Designing a minibinder against a STAS/SEC14 domain protein

A tryptophan projects from a helix near the end of the target's chain, beside the open edge of a β-strand. It is the landmark of our site on a STAS/SEC14 domain-containing protein from Bacteroidota.

The target sequence: MVTVERIKNAAGDIYAILSYEPNKNYLLMKWVGYSSEDEVKQASMKMIAWQQSEGVAKNCRVHVHDTKEIEGAWVGVVDWINNDMFPRCYQAGLRYNLSITSPDLFSKLSSVALQQQKSWQVPTILFESLVQAEHWISLHIKPL

The starting design, a 70-residue minibinder: MTLLEFLEEILRDYGMEDALPEIREAFDEVLRTEKARELEFENDDHRIIVRLAASGGNIAALVYVSRRRR

Predicted starting complex, target first:
């Protein structure tokens, strides 16, 4: 696991950590604490930029979001993710979006995410732990 | 790959091939009726929850994979 960037808000607090796992060839964003809609978009733009450069070079097909330490819900940005971010990342080779999610968060996300889903070209799979997400990756994604 | 083929592949990945007829039937029903469905599949090691919804001839899915509790 190689740290790409520790992402800070205006107060200088880290709210997201972007890392790359070369052994399983996935990009990880770990979300920590509260993030505003603008902060989520800014961090996600860094994922897009990485996917469009390093992601193409590495044939990276998977993004993982660790949301176990997140506070609140991103209802306001789901539409942008589905209609802007995922199409751009799909063109750069992204094929799967994995999320590490508690059962409670899964309950809060399901109806909103389904209502705003316009494309399944980058399907989302939810897991209880990073270990489970990595197991799924080992079944589908060839190591480099 | 279609969304149905993706759902089938996940079930195969976790050794739940016996559930393939059920996911196929639910997928067709959700498309036809546009009534959302939640399905749960389980074996000795894993539990998979699939939520399906359709609107305007489009279908979407959320998939949650967990380790089975004993």
């Amino acid at each position: 696991m190689v740290t790409v960037e520790r992402i800070k808000n205006a107060a200088g607090d880290i709210y997201a950590i972007l890392s790359y796992e070369p052994n399983k060839n996935y990009l990880l964003m770990k979300w920590v604490g509260y993030s505003s809609e603008d902060e989520v978009k800014q961090a996600s733009m860094k994922m897009i930029a990485w996917q469009q450069s390093e992601g193409v070079a590495k044939n990276c097909r998977v993004h993982v979001h660790d949301t176990k330490e997140i506070e609140g819900a991103w209802v306001g940005v789901v539409d942008w993710i589905n209609n802007d971010m995922f199409p751009r990342c799909y063109q750069a080779g992204l094929r799967y979006n994995l999320s590490i999610t508690s059962p409670d968060l899964f309950s809060k996300l399901s109806s909103v995410a389904l209502q705003q889903q316009k494309s399944w070209q980058v399907p989302t799979i939810l897991f209880e732990s990073l270990v489970q997400a990595e197991h799924w990756i080992s079944l589908h994604i060839k190591p480099l | 790959m279609t969304l149905l083929e993706f759902l089938e592949e996940i079930l195969r990945d976790y050794g739940m091939e016996d559930a393939l007829p059920e996911i196929r039937e639910a997928f067709d029903e959700v498309l036809r009726t546009e009534k959302a469905r939640e399905l749960e599949f389980e074996n000795d090691d894993h539990r998979i929850i699939v939520r399906l919804a359709a609107s305007g001839g489009n279908i979407a899915a959320l998939v949650y994979v967990s380790r089975r509790r004993r």

That tryptophan is Trp136. The binder's first helix lies against it, the fourth strand pairs with the target's backbone at Leu126, and the second strand reaches the target's Phe106. Every residue we name with a number above 70 belongs to the target, and the others belong to the binder. All structures and outcomes here come from calculation, and none has been measured in the laboratory. Each step alters the current lead, the best design so far, and is judged against it.

1. Tyr14, on the binder's first helix, rests against the target's Trp136. What happens with p.Tyr14Gln? Predicted binding is greatly reduced, and the starting design stays. The calculation cannot place the variant reliably, so we have no new contacts to inspect. A flexible, polar amide is probably a poor replacement for a broad ring lying against tryptophan.

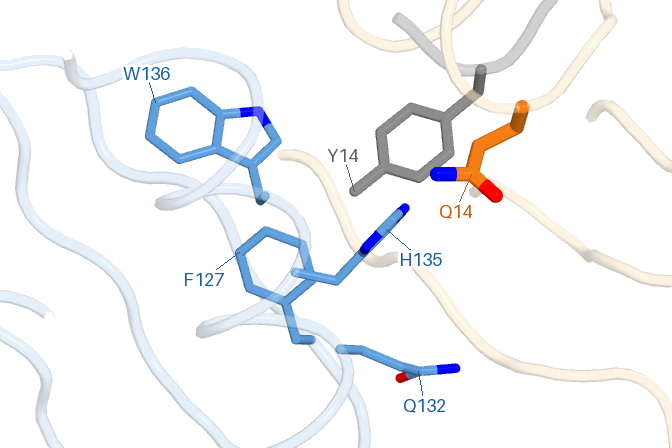
The substitution p.Tyr14Gln near target Phe127, His135 and Trp136, with the old side chain gray, the new one orange and target residues blue. Dashes in these pictures mark polar contacts in a single prediction; the discussion ignores those that don't recur across predictions.

2. Binder Met1 and Ala61 only graze the target, while Val65 pairs with the backbone of Leu126 and touches Phe127. How does p.Met1Ile + p.Ala61Leu + p.Val65Lys fare? It is strongly disfavored by the calculation, and no dependable complex emerges. A charge beside Phe127 is a plausible cause, but we cannot separate the three substitutions.

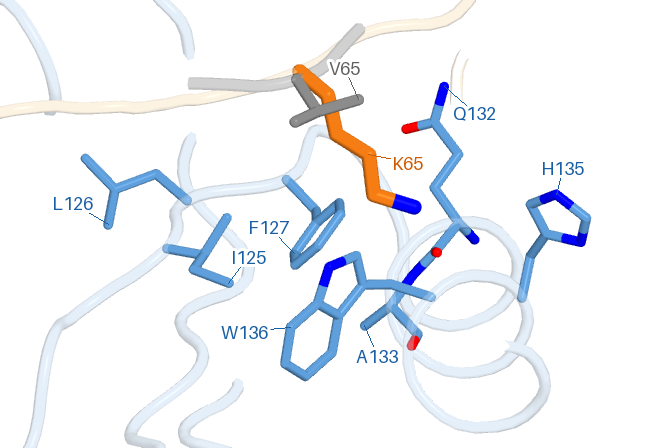
The substitution p.Val65Lys with target Ile125, Leu126, Phe127 and Gln132.

3. Binder Tyr64 hydrogen-bonds to the backbone of target Thr101 and lies against Phe106, Leu126, Phe127 and Glu128. What does p.Tyr64Ala do? It is predicted to be harmful, and we keep tyrosine. The variant's position is uncertain, but a methyl group presumably leaves this space unfilled, and it has no hydroxyl to offer Thr101.

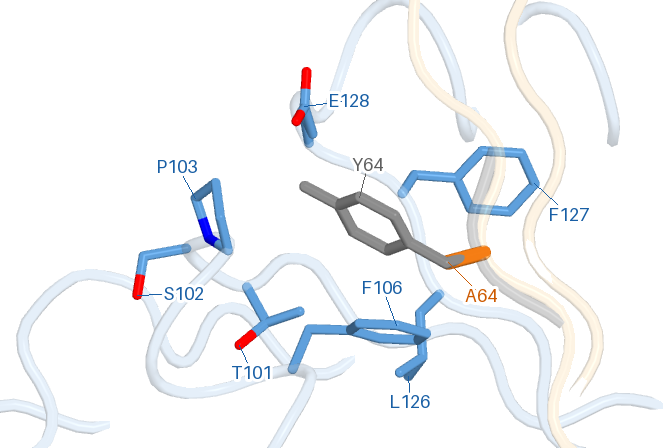
The substitution p.Tyr64Ala among target Thr101, Phe106, Leu126 and Glu128.

4. Ala61, in the loop before the binder's fourth strand, brushes target Leu114 and Gln117. What should we expect of p.Ala61Pro? Predicted binding is improved, and this becomes the current lead. Proline settles against Trp120, although Arg51 loses its hydrogen bond to the Phe106 backbone and Tyr64 leaves Phe127. The likely gain is a nonpolar ring meeting tryptophan, perhaps with a stiffer entry into the strand.

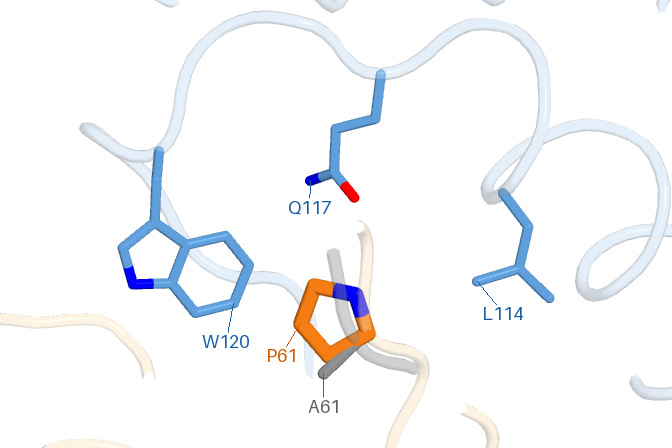
The substitution p.Ala61Pro beside target Leu114, Gln117 and Trp120.

5. Binder Val63 touches target Ile125 and pairs with the backbone of Leu126. Does the extra carbon of p.Val63Ile matter? The variant is predicted to bind more tightly and is carried forward. Isoleucine keeps the same partners, while Asp13 gains packing against His140 and Tyr64 against Thr101. It may fill the space better while preserving the β-branching that suits a strand.

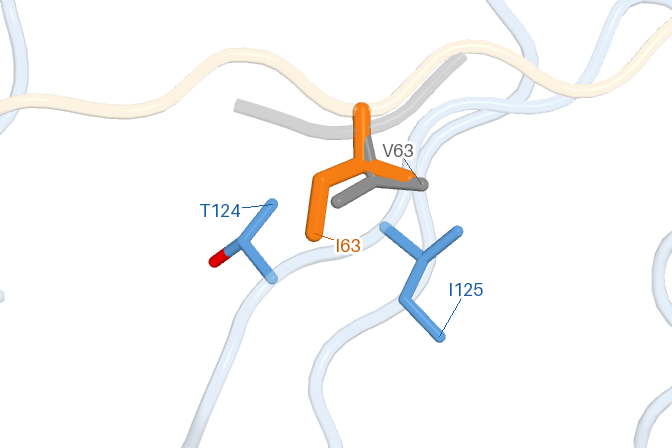
The substitution p.Val63Ile next to target Thr124 and Ile125.

6. Arg51, on the binder's second strand, now lies against target Ser110 and bonds to its backbone. What follows from p.Arg51Lys, which keeps the charge? Predicted binding is reduced, so arginine stays. Lysine bonds to Ser110 and reaches Phe106 and Leu114, but among shifts elsewhere, Ile10 leaves Ile125 and Asp13 loses packing against Trp136 and His140. Those losses along the helix may outweigh the gains.

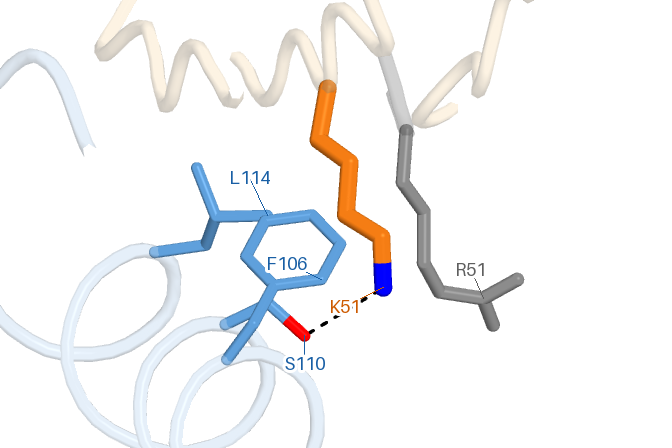
The substitution p.Arg51Lys with target Phe106, Ser110 and Leu114.

7. In the current lead, Tyr14 touches both Trp136 and Leu139 of the target. How does a different ring, p.Tyr14His, compare? It is predicted to be very harmful, with no trustworthy placement of the binder. Histidine is smaller and more polar than tyrosine, which suggests that being aromatic is not enough here.

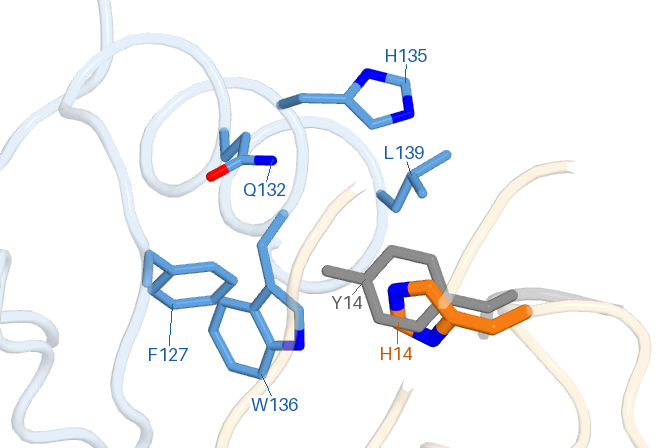
The substitution p.Tyr14His near target His135, Trp136 and Leu139.

8. Binder Leu3 rests on target Trp120, Asn58 has no lasting partner, and the backbone of Arg67 bonds to Glu128. What comes of p.Leu3Pro + p.Asn58Arg + p.Arg67Asp? The set is favored by the calculation, and all three enter the current lead. Pro3 stays on Trp120, Arg58 skims Lys118, and Asp67 keeps the backbone bond while adding a hydrogen bond to Gln132. Phe6 also reaches Trp120, and Leu62 reaches Leu126. Together these gains may offset placing Asp67 near the like-charged Glu128, though no single substitution can take the credit.

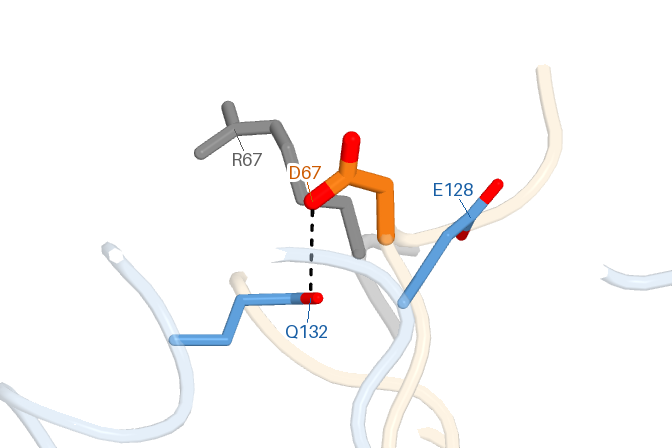
The substitution p.Arg67Asp beside target Glu128 and Gln132.

9. Binder Met1 grazes target Trp120, Glu9 lies against His140, and Val65 touches Phe127 while pairing with Leu126 and Glu128. Where does p.Met1Gly + p.Glu9Arg + p.Val65Lys take us? The variant is predicted to bind far more weakly and is dropped. Gly1 makes little contact, Arg9 bonds to Tyr96 and His140, and Lys65 keeps the strand pairing and bonds to Gln132. However, Tyr14 loses Leu139 and Ile63 loses Ile125, so the added polar contacts seem not to repay the lost nonpolar packing.

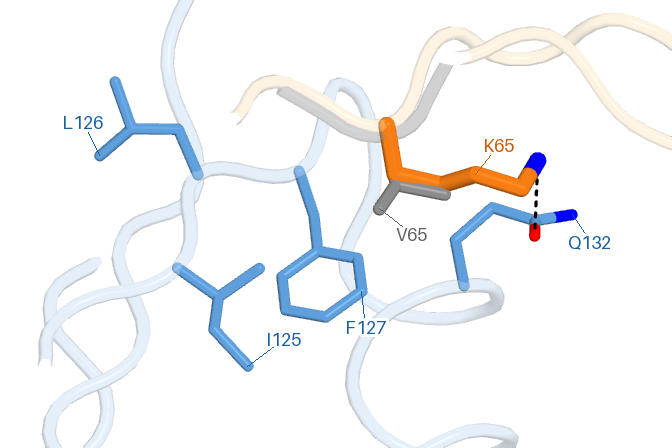
The substitution p.Val65Lys alongside target Ile125, Leu126, Phe127 and Gln132.

10. Binder Glu9 touches target His140, whereas Ile59 makes no consistent contact. What about p.Glu9Gln + p.Ile59His? Predicted binding is sharply reduced, and neither is kept. Gln9 scarcely reaches His140, His59 only brushes Gln116 through Lys118, and Tyr64 loses its bond to Thr101. The loosening at His140 and Thr101 may contribute, but the contacts do not fully explain so large a drop.

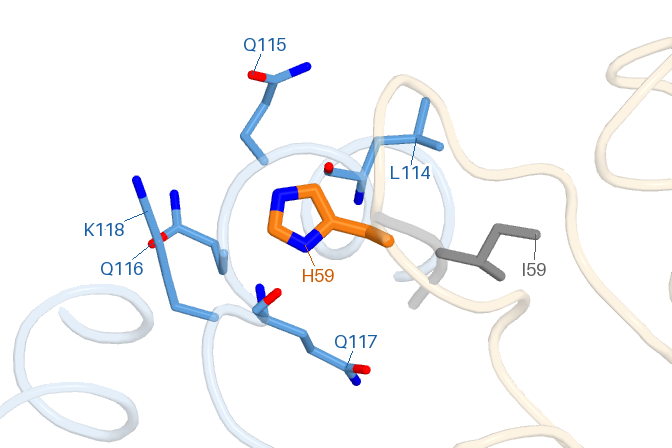
The substitution p.Ile59His near target Gln116, Gln117 and Lys118.

11. Ser55, on the binder's second strand, has no regular partner on the target. Does the longer reach of p.Ser55Arg change anything? Predicted binding is essentially unchanged, and the current lead keeps serine. Arginine just skims Ala113 and Gln115, probably too lightly to matter.

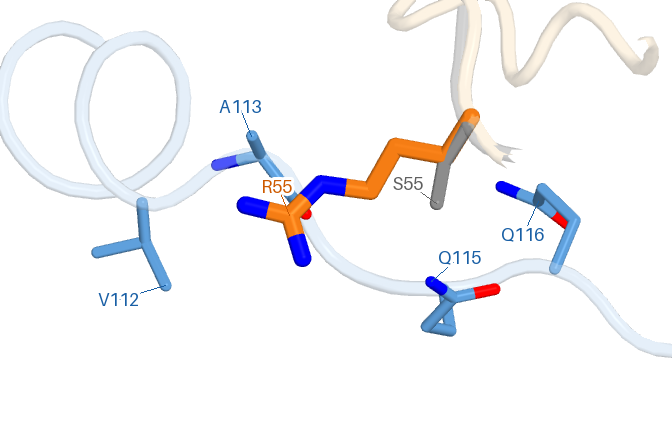
The substitution p.Ser55Arg near target Ala113 and Gln115.

12. Binder Tyr14 covers target Trp136 and Leu139, and Leu62 sits among Phe106, Leu109, Ser110 and Leu126. How is p.Tyr14Arg + p.Leu62Arg received? It is heavily disfavored by the calculation, which finds no convincing arrangement for the complex. Both substitutions bring charge to largely nonpolar surfaces, and either could be responsible.

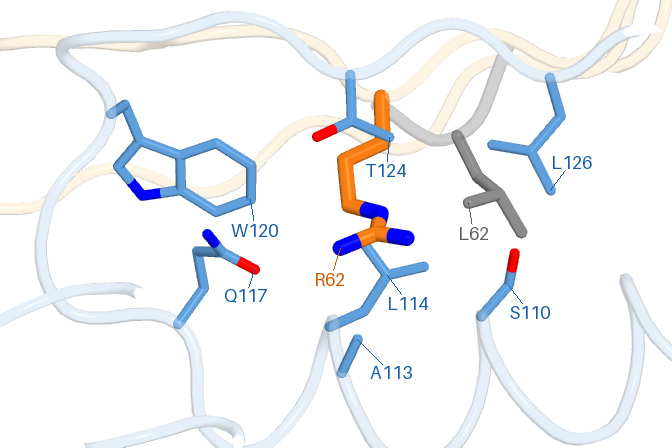
The substitution p.Leu62Arg among target Ser110, Leu114 and Leu126.

13. Binder Arg51 still touches target Ser110 and bonds to its backbone. What if we try p.Arg51Tyr? It is predicted to be harmless but brings no clear gain, so arginine remains. Tyrosine reproduces both interactions. Since lysine lacks that backbone bond and fares worse, reaching the backbone may matter more here than carrying a positive charge.

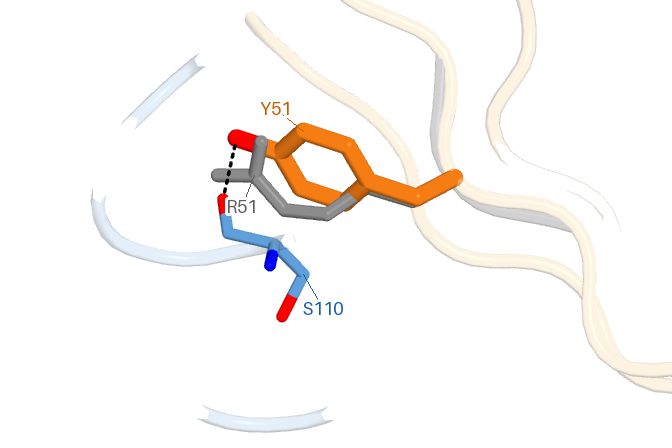
The substitution p.Arg51Tyr beside target Ser110.

14. Binder Phe6 nestles among target Tyr96, Trp120, Pro123 and Ile125, while Ser66 touches Glu128 and bonds through its backbone to Gln132. What is the effect of p.Phe6Trp + p.Ser66Tyr? The pair is predicted to be helpful, and both join the current lead. Trp6 keeps the old partners, adds Thr124 and Trp136, and hydrogen-bonds to the Thr124 backbone. Tyr66 makes only faint contact, and Arg51 returns to Phe106. The larger ring with its NH donor offers a plausible explanation, but neither substitution is tested alone.

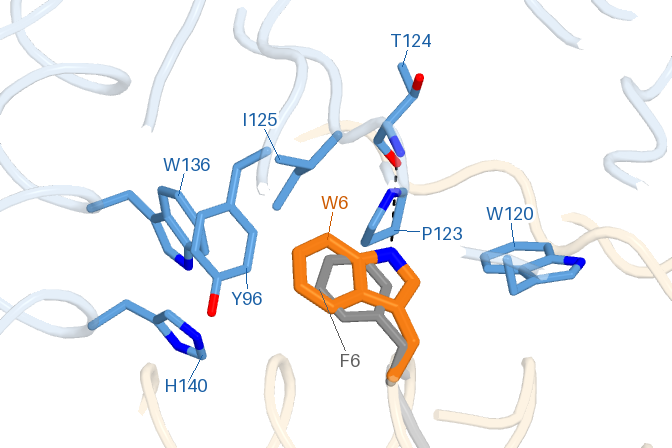
The substitution p.Phe6Trp among target Tyr96, Trp120, Thr124, Ile125 and Trp136.

15. Binder Tyr14 still meets target Leu139 and now shares Trp136 with Trp6. How does p.Tyr14His behave in this setting? Predicted binding is again greatly reduced, and the binder has no reliable position. The added contact with Trp136 apparently cannot replace what tyrosine supplies.

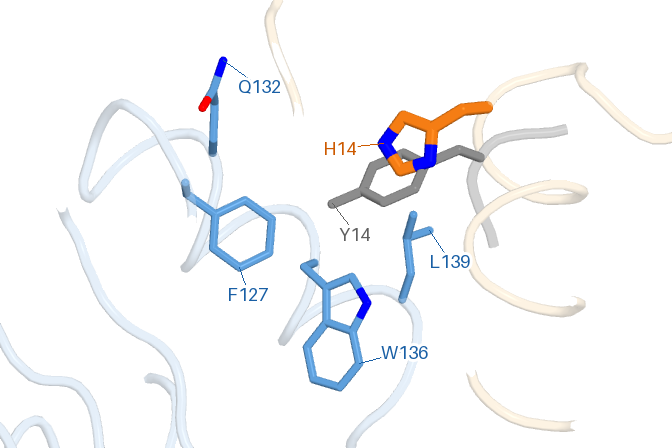
The substitution p.Tyr14His with target Phe127, Trp136 and Leu139.

16. Binder Ala60 touches target Leu114, Leu62 meets Phe106 and Leu126, and Tyr64 spans from Thr101 and Phe106 to the target's strand. What does p.Ala60Met + p.Leu62Met + p.Tyr64Arg yield? This variant is predicted to bind much more weakly and is set aside. Met60 lies against Gln117 and Trp120, and Met62 trades Leu126 for Ser110. Arg64 still bonds to Thr101 but gives up Phe127 and Glu128. Thinner packing along the target's strand may be the shared cost.

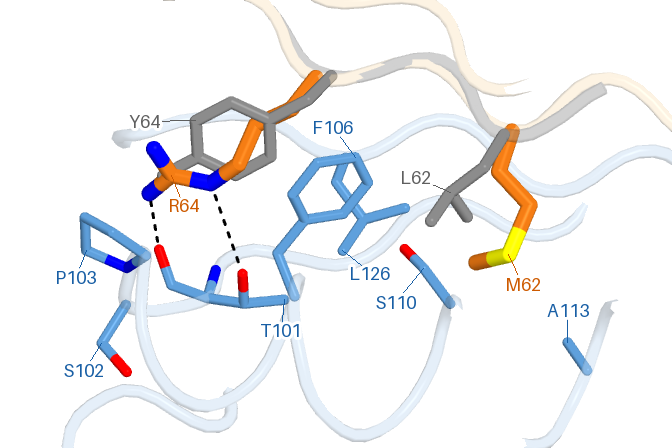
The substitutions p.Leu62Met + p.Tyr64Arg near target Thr101, Phe106, Ser110 and Leu126.

17. Ile10, within the binder's first helix, touches target Ile125 and Trp136, while Tyr66 grazes Glu128 and Gln132. What do we make of p.Ile10Pro + p.Tyr66Ile? It is predicted to be severely harmful, and no credible complex results. Proline is the likelier cause, because it lacks the backbone NH needed in mid-helix. Pro3, at the start of the same helix, faces no such demand.

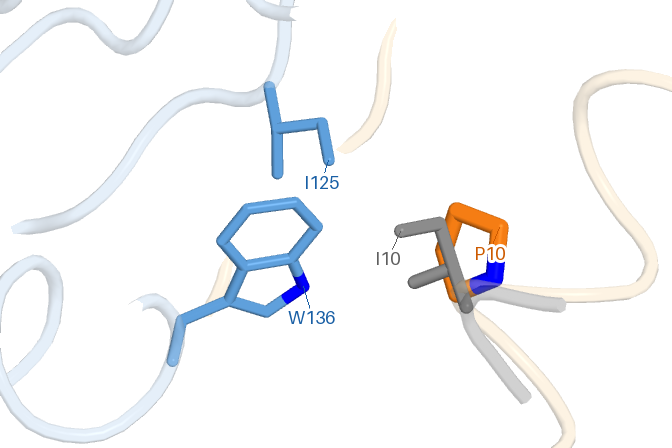
The substitution p.Ile10Pro beside target Ile125 and Trp136.

18. Binder His46 brushes target His135, while Ile63 and Val65 pair with the target's strand and together cover Ile125 and Phe127. How does p.His46Asn + p.Ile63Leu + p.Val65Arg turn out? It is strongly disfavored by the calculation, and its placement is unresolved. Removing β-branched residues while adding a charge may unsettle the paired strand, although the individual effects are unknown.

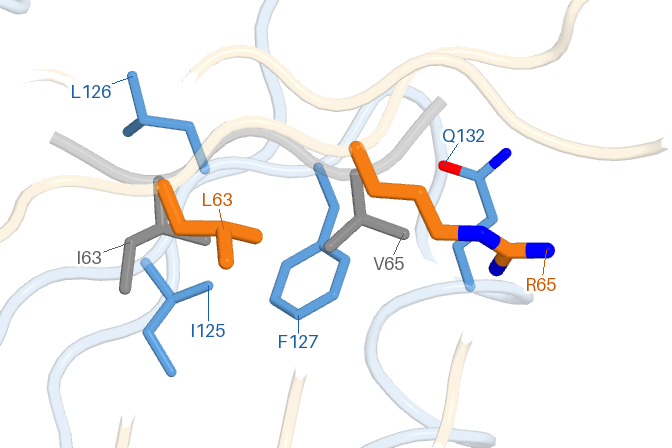
The substitutions p.Ile63Leu + p.Val65Arg along target Ile125, Leu126 and Phe127.

The best design is therefore the one from step 14, which is predicted to bind far more tightly than the start. It carries p.Leu3Pro + p.Phe6Trp + p.Asn58Arg + p.Ala61Pro + p.Val63Ile + p.Ser66Tyr + p.Arg67Asp, and its interface is modelled with confidence.

Its sequence: MTPLEWLEEILRDYGMEDALPEIREAFDEVLRTEKARELEFENDDHRIIVRLAASGGRIAPLIYVYDRRR

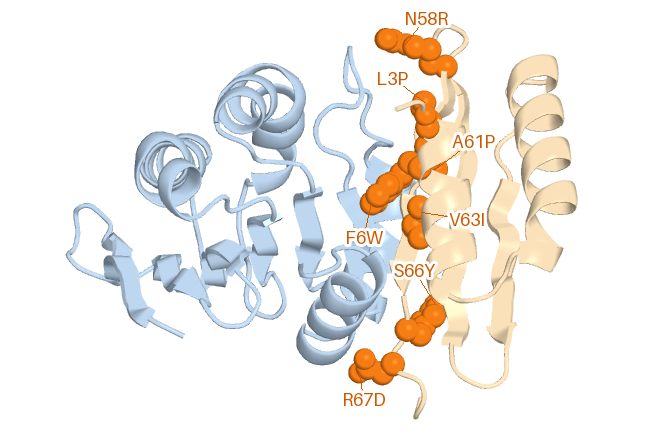
The whole final complex, with the target pale blue, the binder pale orange and side chains that differ from the start as orange spheres.

So what does this target want from a binder? The predictions favor a strand that pairs with the target's backbone at Leu126 and Glu128, with nonpolar, β-branched Ile63 and Val65 covering Ile125 and Phe127. On the strand's other face, they favor Leu62 and Tyr64 against the target's Phe106 and Leu126, with the tyrosine bonding to Thr101. Just before the strand, they prefer proline to alanine at position 61, against Trp120.

On the binder's helix, the predictions favor large rings and nonpolar bulk: Tyr14 against the target's Trp136 and Leu139, Ile10 against Ile125, and probably tryptophan at position 6, where it can both pack and bond to the backbone. Binder positions 51 and 55 allow some freedom, accepting tyrosine and arginine respectively.

The calculations argue against glutamine or histidine at binder position 14, alanine at 64 and lysine at 51. Less directly, since the evidence comes from combined substitutions, they also disfavor positive charges at 14, 62, 64 and 65 and proline in mid-helix. Throughout, they tend to favor new hydrogen bonds when the nonpolar packing is preserved as well.